Nanobody design against a universal stress protein from a Syntrophomonadaceae bacterium

A tyrosine on a beta strand of the target lay at the centre of this site, with helices and loops nearby. Nothing was tested at the bench: all structures and effects on binding came from a model.

Target sequence: MLKKIMVAYDEHLGAVKALDLAIEIAKSVGGEIYIVSAYMTIDNPSRHAFLETLQAEAAERVLREGITVYTKLQAGGKVLGETLVRNAEDLLVDLVVIGTHNRGAIGKIMFGSVSDYVVRNVKCPVLIVK

Starting nanobody, numbered sequentially rather than by an antibody scheme: QVQLQESGGGLVQPGGSLRLSCAASGSTISGYEMGWYRQAPGKQREPVAISTPGGRTAYAEPVKGRFTISRDNAQNKVYLQMNSLKPEDTAVYYCWLRDYNTVEPSWGQGTQVTVSS

Modelled complex:
């Protein structure tokens, strides 16, 4: 049922919390995790290399729990949320887990433009991690 | 369309070493994510290691520090070097390759590793 779990992943704290929750869910349902990161095609090679390193570190956290993990680092257009939605569709994932990027200067957790786009456009269940 | 064939399994004493090979045909391994799983008798399949397209590696807790995944793009092979083997490492080892355009990885048929006195 929730066998294929996608985590939208980058360096922000919300993404780390999203991964932690995805790990707990995957343990419960015997699921597998897809760590998906997107970057803009015009970003320099430093961004690609940085995200690849982050994905390997995240994948090791998942592997240490005995959970099947795959990574995907996807170049996309200017709308990174669109890239993530397309990846969720292409991978036929059952659940997208995504964190919030904004901690809020006024003490509120707010959606970033990427998570807002994903919530509004992905067809499978979405779990937002504050 | 990609075909994977593992080799290099066998019987080894505790503390010994083996190197597993996975030969790919029908596609290059360059640029694809690859990895190894294992399945011990009576247990579910568990992940062992992954190699990202850029060459970063990650390992499951029971094998970290003892196993090393690597690739040879010229020979179109991926390897798993297994050192300091323990009876708990006894399993059928499967390699896999994932094209980012496919939903499921391609799998090999497996090679048996047995660690016993």

That tyrosine, the target's Y70, was initially surrounded by the binder's E33, Y37, W96, R98 and P105. The binder's CDR3 also reached the target's K4, K72, L91 and L92, while CDR2 and nearby framework lay along the target helix spanning E52 to R64. All mutations were in the binder, and each variant was built on the best design so far, called the working design.

P105W was set against the starting design, and predicted binding heavily favored the start. This CDR3 proline had rested on the target's Y70, and with tryptophan the model found no reliable way to dock the binder. The large indole may not have fitted, or the loop may have needed proline's rigidity.

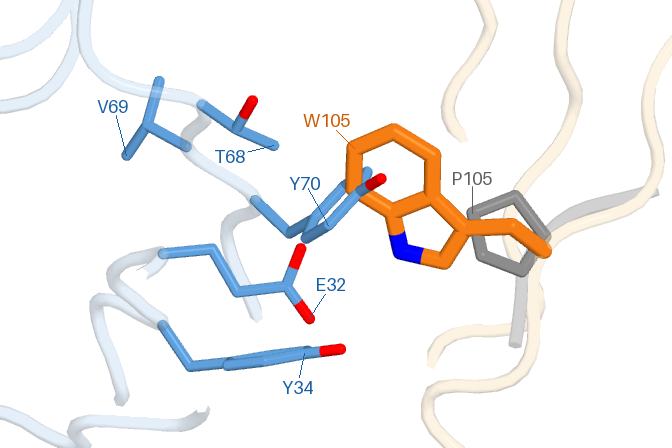
P105W overlaid on the earlier pose near target Y34, T68 and Y70, with the old side chain gray, the new one orange and target residues blue. Each close-up shows one of several predicted models, with close polar atoms joined by dashes; the text counts only contacts that most of the models share.

With E33V/T52R/Y100P, the binder was expected to bind far less tightly. E33 in CDR1 had hydrogen-bonded to the target's T71, T52 in CDR2 to its E52, and the backbone of Y100 in CDR3 to its K72. No dependable complex emerged. Proline lacks an amide hydrogen and arginine needs more room than threonine, but no single cause could be identified.

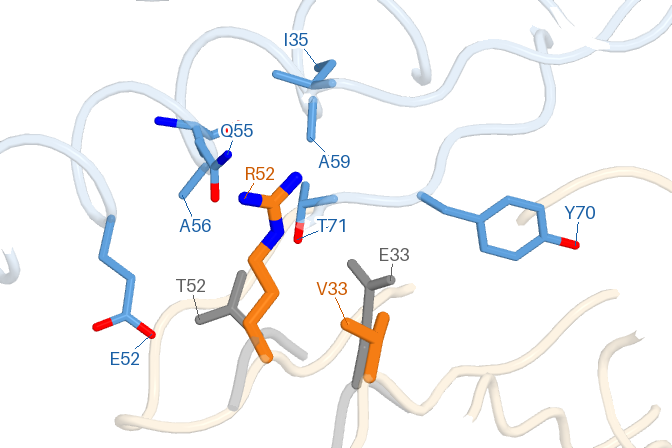
T52R and E33V overlaid on the earlier pose, with target E52, A56, Y70 and T71.

For I50A/V103T, predicted binding deteriorated sharply. I50 in CDR2 had lain against the target's L63, and V103 in CDR3 against its L91 and L92. The variant's placement was uncertain. Shrinking one side chain and making the other polar plausibly weakened these hydrophobic patches, though neither change was tried alone.

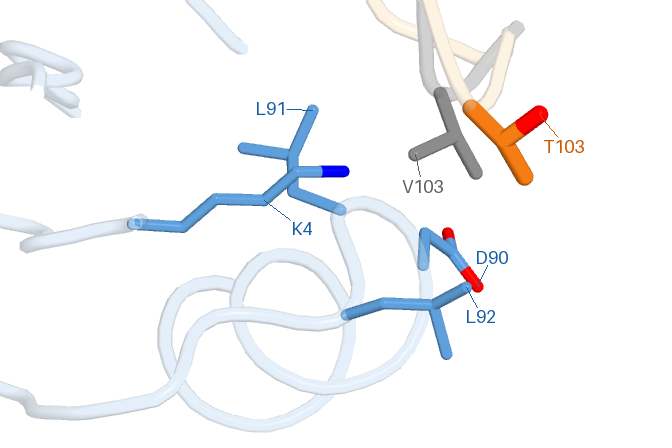
V103T overlaid on the earlier pose, with target K4, L91 and L92.

There was reason to expect that G54Q would make binding much weaker. The backbone of this CDR2 glycine had hydrogen-bonded to the target's E52, and the glutamine variant could not be docked convincingly. Glycine permits backbone angles that other residues resist, and this turn may have depended on them.

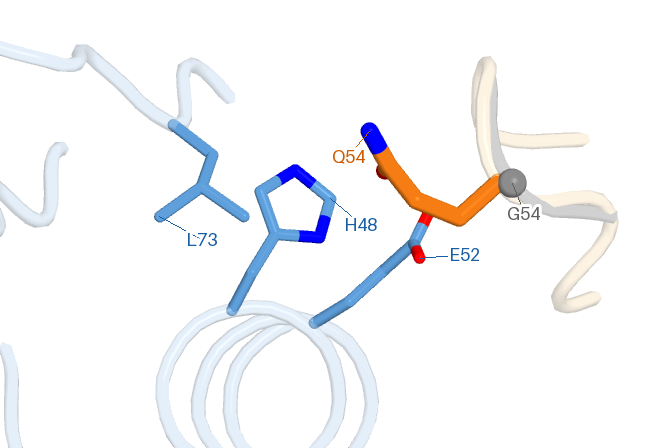
G54Q overlaid on the earlier pose, with target H48, E52 and L73.

T57I against the working design gave the latter a wide advantage in predicted binding. This CDR2 threonine had only grazed the target's A56, yet isoleucine left the binding mode unresolved. The contacts did not explain so large an effect.

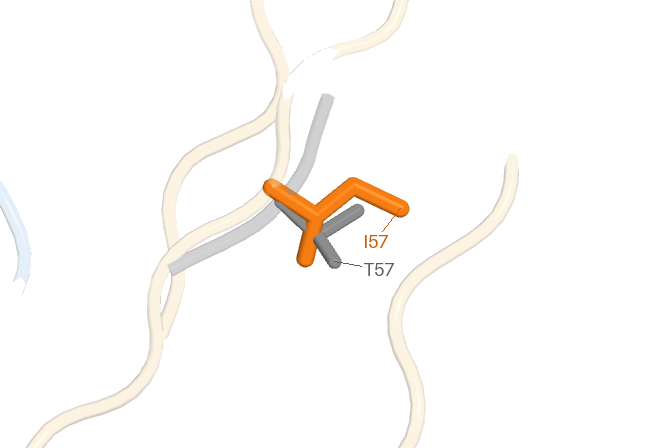
T57I overlaid on the earlier pose, with no target residue close enough to be drawn.

With R98Y, the binder was expected to hold the target much less tightly. The CDR3 arginine had lain across the target's Y70 and hydrogen-bonded to the backbone of its T71. Tyrosine yielded no trustworthy pose, perhaps because it gave up that bond without supplying enough packing in return.

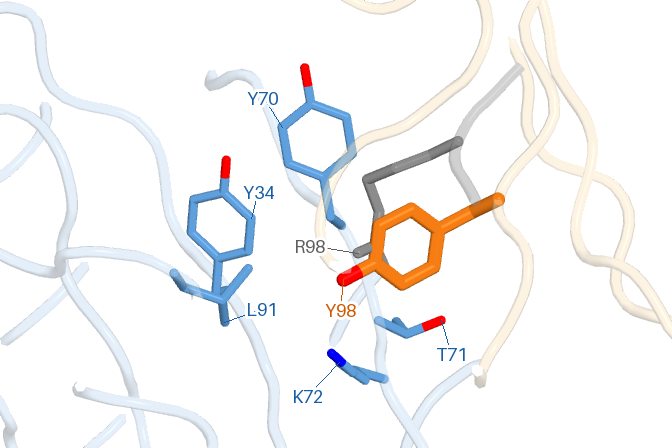
R98Y, with target Y34, Y70, T71, K72 and L91.

For R56Y/R98W, predicted binding improved. W98 gave up arginine's bond to the target's T71 but spread beyond Y70 to the target's Y34, K72 and L91. In CDR2, Y56 kept arginine's hydrogen bond to the target's T53 and its packing on E52 and A56. The binder's Y100 picked up a bond to the T71 backbone, while its T52 and G54 lost theirs to E52. The broad indole may have covered this largely nonpolar patch in a way tyrosine could not, although R56Y might equally have contributed. The variant became the working design.

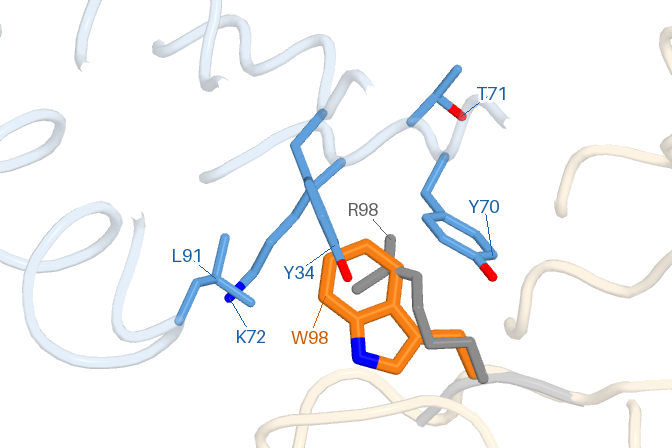
R98W, with target Y34, Y70, T71, K72 and L91.

Y100Q was expected to make binding considerably weaker. Glutamine stayed against the target's K72 but exchanged tyrosine's bond to the T71 backbone for bonds to Q74 and the backbone of A75. The whole binder shifted: its E33 came away from the target's Y70 and the T71 backbone, and its Y37 from T68. New polar contacts from the framework, including a salt bridge from R45 to the target's E32, apparently did not compensate.

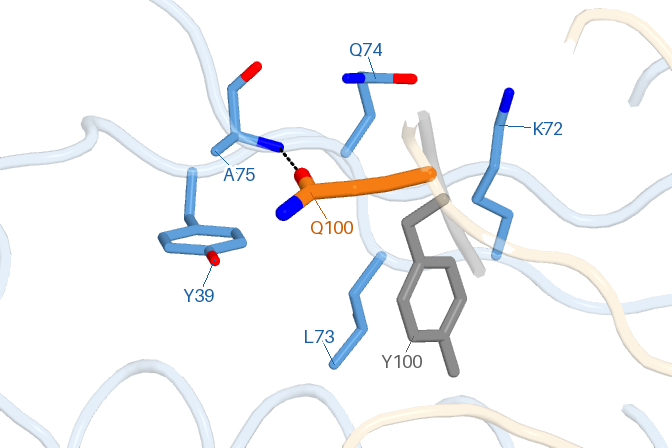
Y100Q with the old binder overlaid on the new pose, showing target K72, Q74 and A75.

Between G54P and the working design, predicted binding strongly favored the working design. Proline pressed against the target's E52, which glycine now only brushed. The binder's Y100 traded its bond to the target's T71 for one to K72, and its E104 formed a salt bridge with the target's K4. As with glutamine, losing glycine's flexibility may have cost more than any added contact returned.

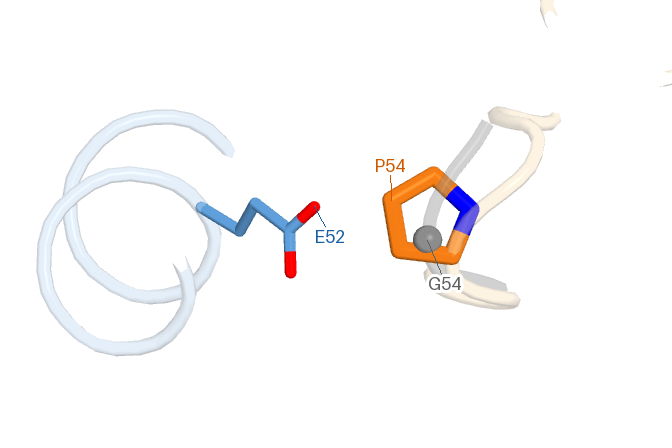
G54P, with target E52.

With Y100F/P105D, far looser binding was expected. Phenylalanine removed the hydroxyl from a residue that had bonded to the target's T71, and aspartate put a charge where proline had met the target's Y70. No pose could be trusted, and either change could have been responsible.

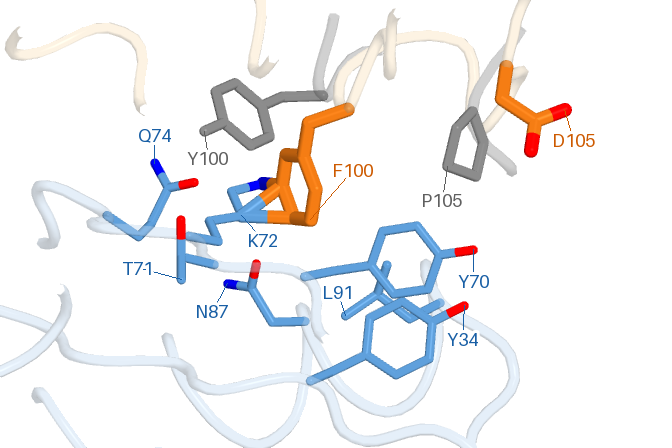
Y100F and P105D, with target Y34, Y70, T71 and K72.

For Y100L, predicted binding fell steeply. Leucine still lay against the target's K72 and bonded to it through the backbone, and the binder's E104 paired with the target's K4. Its side chain, however, could not hydrogen-bond to the T71 backbone. That bond had also vanished with Y100Q and G54P, which suggested that it mattered.

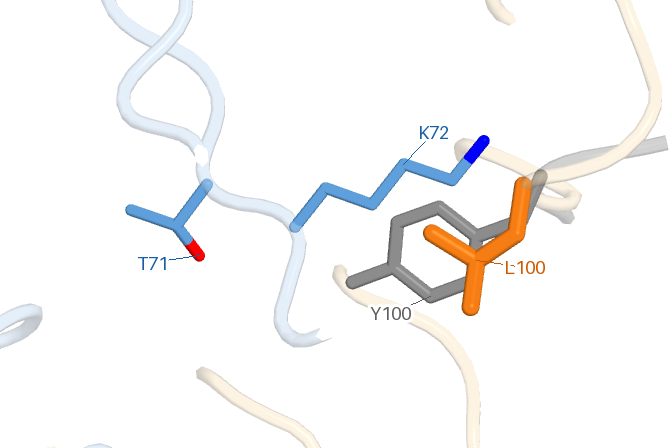
Y100L, with target T71 and K72.

There was reason to expect much weaker binding from M34V/Y100Q/T102S. The binder's position 34 in CDR1 made no lasting contact with either side chain. Q100 again bonded to the backbone of the target's A75 instead of T71, and it left K72. S102 in CDR3, where threonine had made no stable contact, bonded to K72 through its backbone, and W98 gained packing on T71. The loop seemed to have settled into a less favorable position.

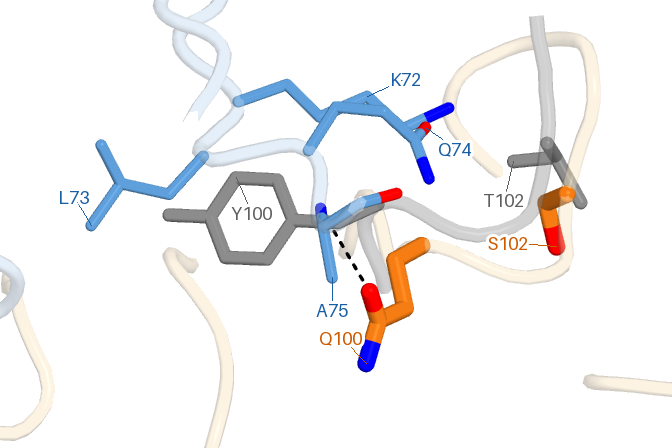
Y100Q and T102S with the old binder overlaid on the new pose, showing target K72, Q74 and A75.

Comparing W96F/W98F/Y100E with the working design left the variant far behind in predicted binding. Both CDR3 tryptophans had lain on the target's Y70, and Y100 had bonded to its T71. The model could not settle on a complex. Smaller rings probably covered less of the patch, though the new glutamate may also have been at fault.

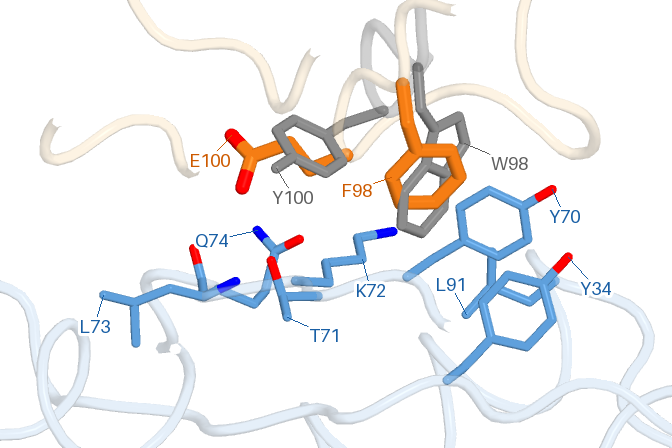
W98F and Y100E, with target Y34, Y70, T71, K72 and L91.

With E33M, the binder was expected to bind more tightly. Methionine kept glutamate's packing on the target's Y70 and T71 but lost its hydrogen bonding to T71, and the binder's E104 formed a salt bridge with the target's K4. Burying a carboxylate is costly, so a flexible, uncharged side chain may have suited this spot better even without hydrogen bonds. The mutation was carried into the working design.

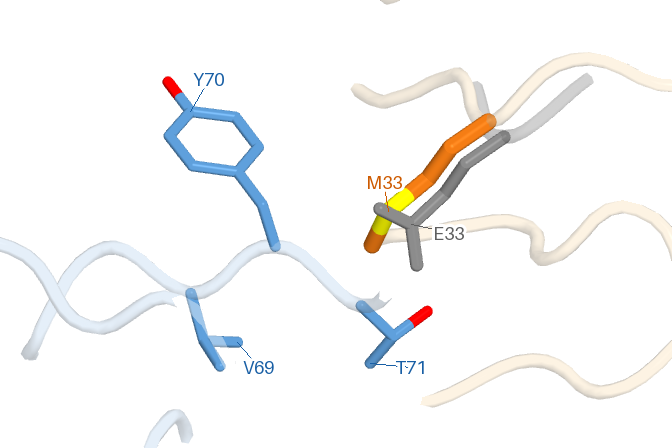
E33M, with target V69, Y70 and T71.

For I50Y/Y100E, modelled binding deteriorated greatly. Y50 reached beyond the target's L63 to A59 and V69, but the binder's framework Y37 lost its packing on T68 and its hydrogen bond to Y70. E100 lay against the target's K72 and bonded to it through the backbone, without a salt bridge and without the bond to T71. The bulkier Y50 may have pushed the framework away, although the two effects could not be separated.

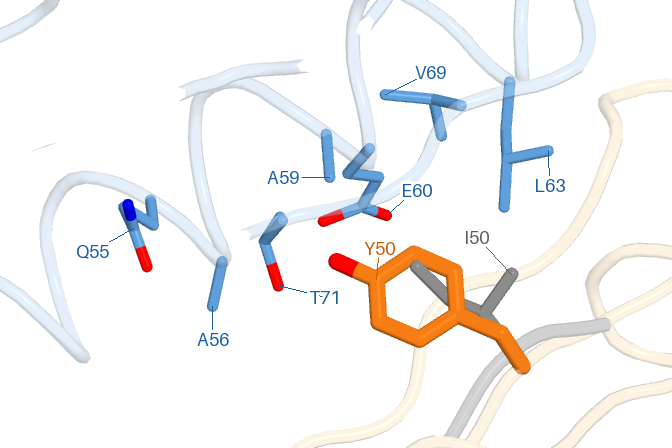
I50Y, with target A59, L63, V69 and T71.

There was reason to expect that Y100Q/T102S/E104D would make binding stronger. Here Q100 kept the bond to the target's T71 backbone and the packing on K72, and added a backbone bond to K72. S102 merely skimmed the target's L91. In CDR3, D104 preserved the salt bridge to the target's K4, and the shorter side chain no longer sat close to the like-charged target E32. Relief of that repulsion was a plausible contributor, but E104D was never isolated. Glutamine at 100 had fared poorly before, so its value apparently depended on its surroundings, which now included M33. This variant became the working design.

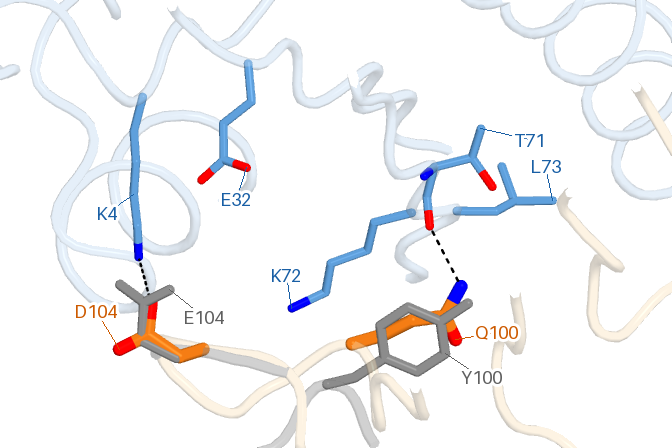
Y100Q and E104D, with target K4, E32, T71 and K72.

Y56R/W98Q/Q100Y against the working design gave the latter a large predicted advantage in binding. The variant restored the starting residues at 56 and 100 and replaced the tryptophan that had covered the target's Y34, Y70, K72 and L91. No credible pose remained. Loss of the indole was a likely cause, though the reversions may have added to it.

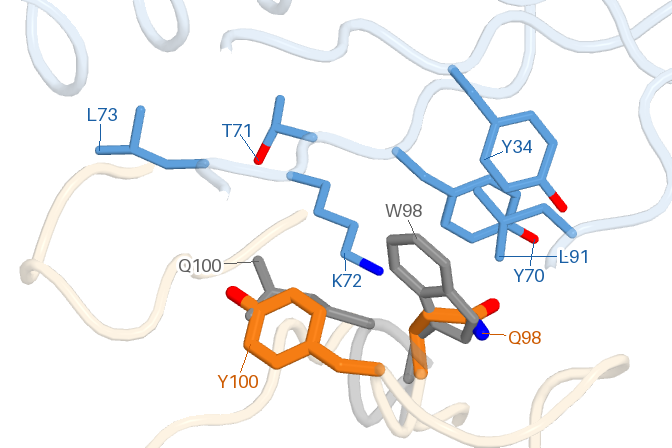
Q100Y and W98Q overlaid on the earlier pose, with target Y34, Y70, K72 and L91.

The best design overall carried E33M/R56Y/R98W/Y100Q/T102S/E104D. It was predicted to bind far better than the start, with a confidently modelled interface.

Final sequence: QVQLQESGGGLVQPGGSLRLSCAASGSTISGYMMGWYRQAPGKQREPVAISTPGGYTAYAEPVKGRFTISRDNAQNKVYLQMNSLKPEDTAVYYCWLWDQNSVDPSWGQGTQVTVSS

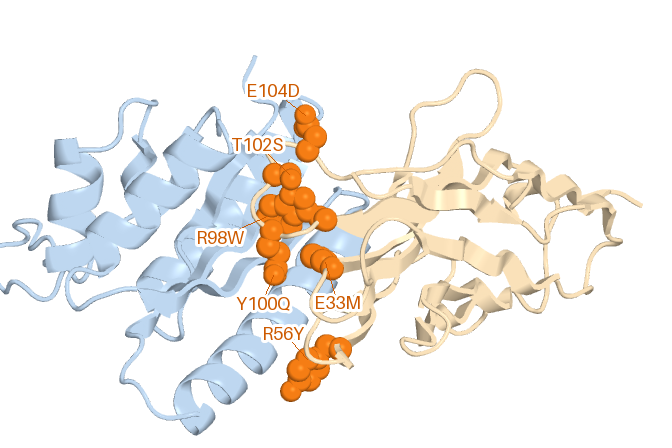
The final complex, with the target pale blue, the binder pale orange and side chains that differ from the start as orange spheres.

The predictions favored surrounding the target's Y70 with uncharged, largely nonpolar side chains: methionine at binder position 33, tryptophans at 96 and 98, proline at 105, and Y37 as a hydrogen-bond partner. Next to this core, they favored a side chain at 100 that bonded to the target's T71 backbone, whether tyrosine or, in the right setting, glutamine. The best design also had an aspartate at 104 that reached the target's K4 while avoiding its E32, and valine at 103 against its L92. Along the target helix, it used isoleucine at 50 against L63, tyrosine at 56 bonded to T53, and framework K64 paired with E60.

The predictions argued against replacing G54 or P105, and against isoleucine at 57, tyrosine at 98 or leucine at 100. Variants that shrank or enlarged I50, or put a smaller residue in place of W98, also fared poorly, though always alongside other mutations. New contacts at the edge did not appear to make up for loosening the hold on the target's Y70 and T71.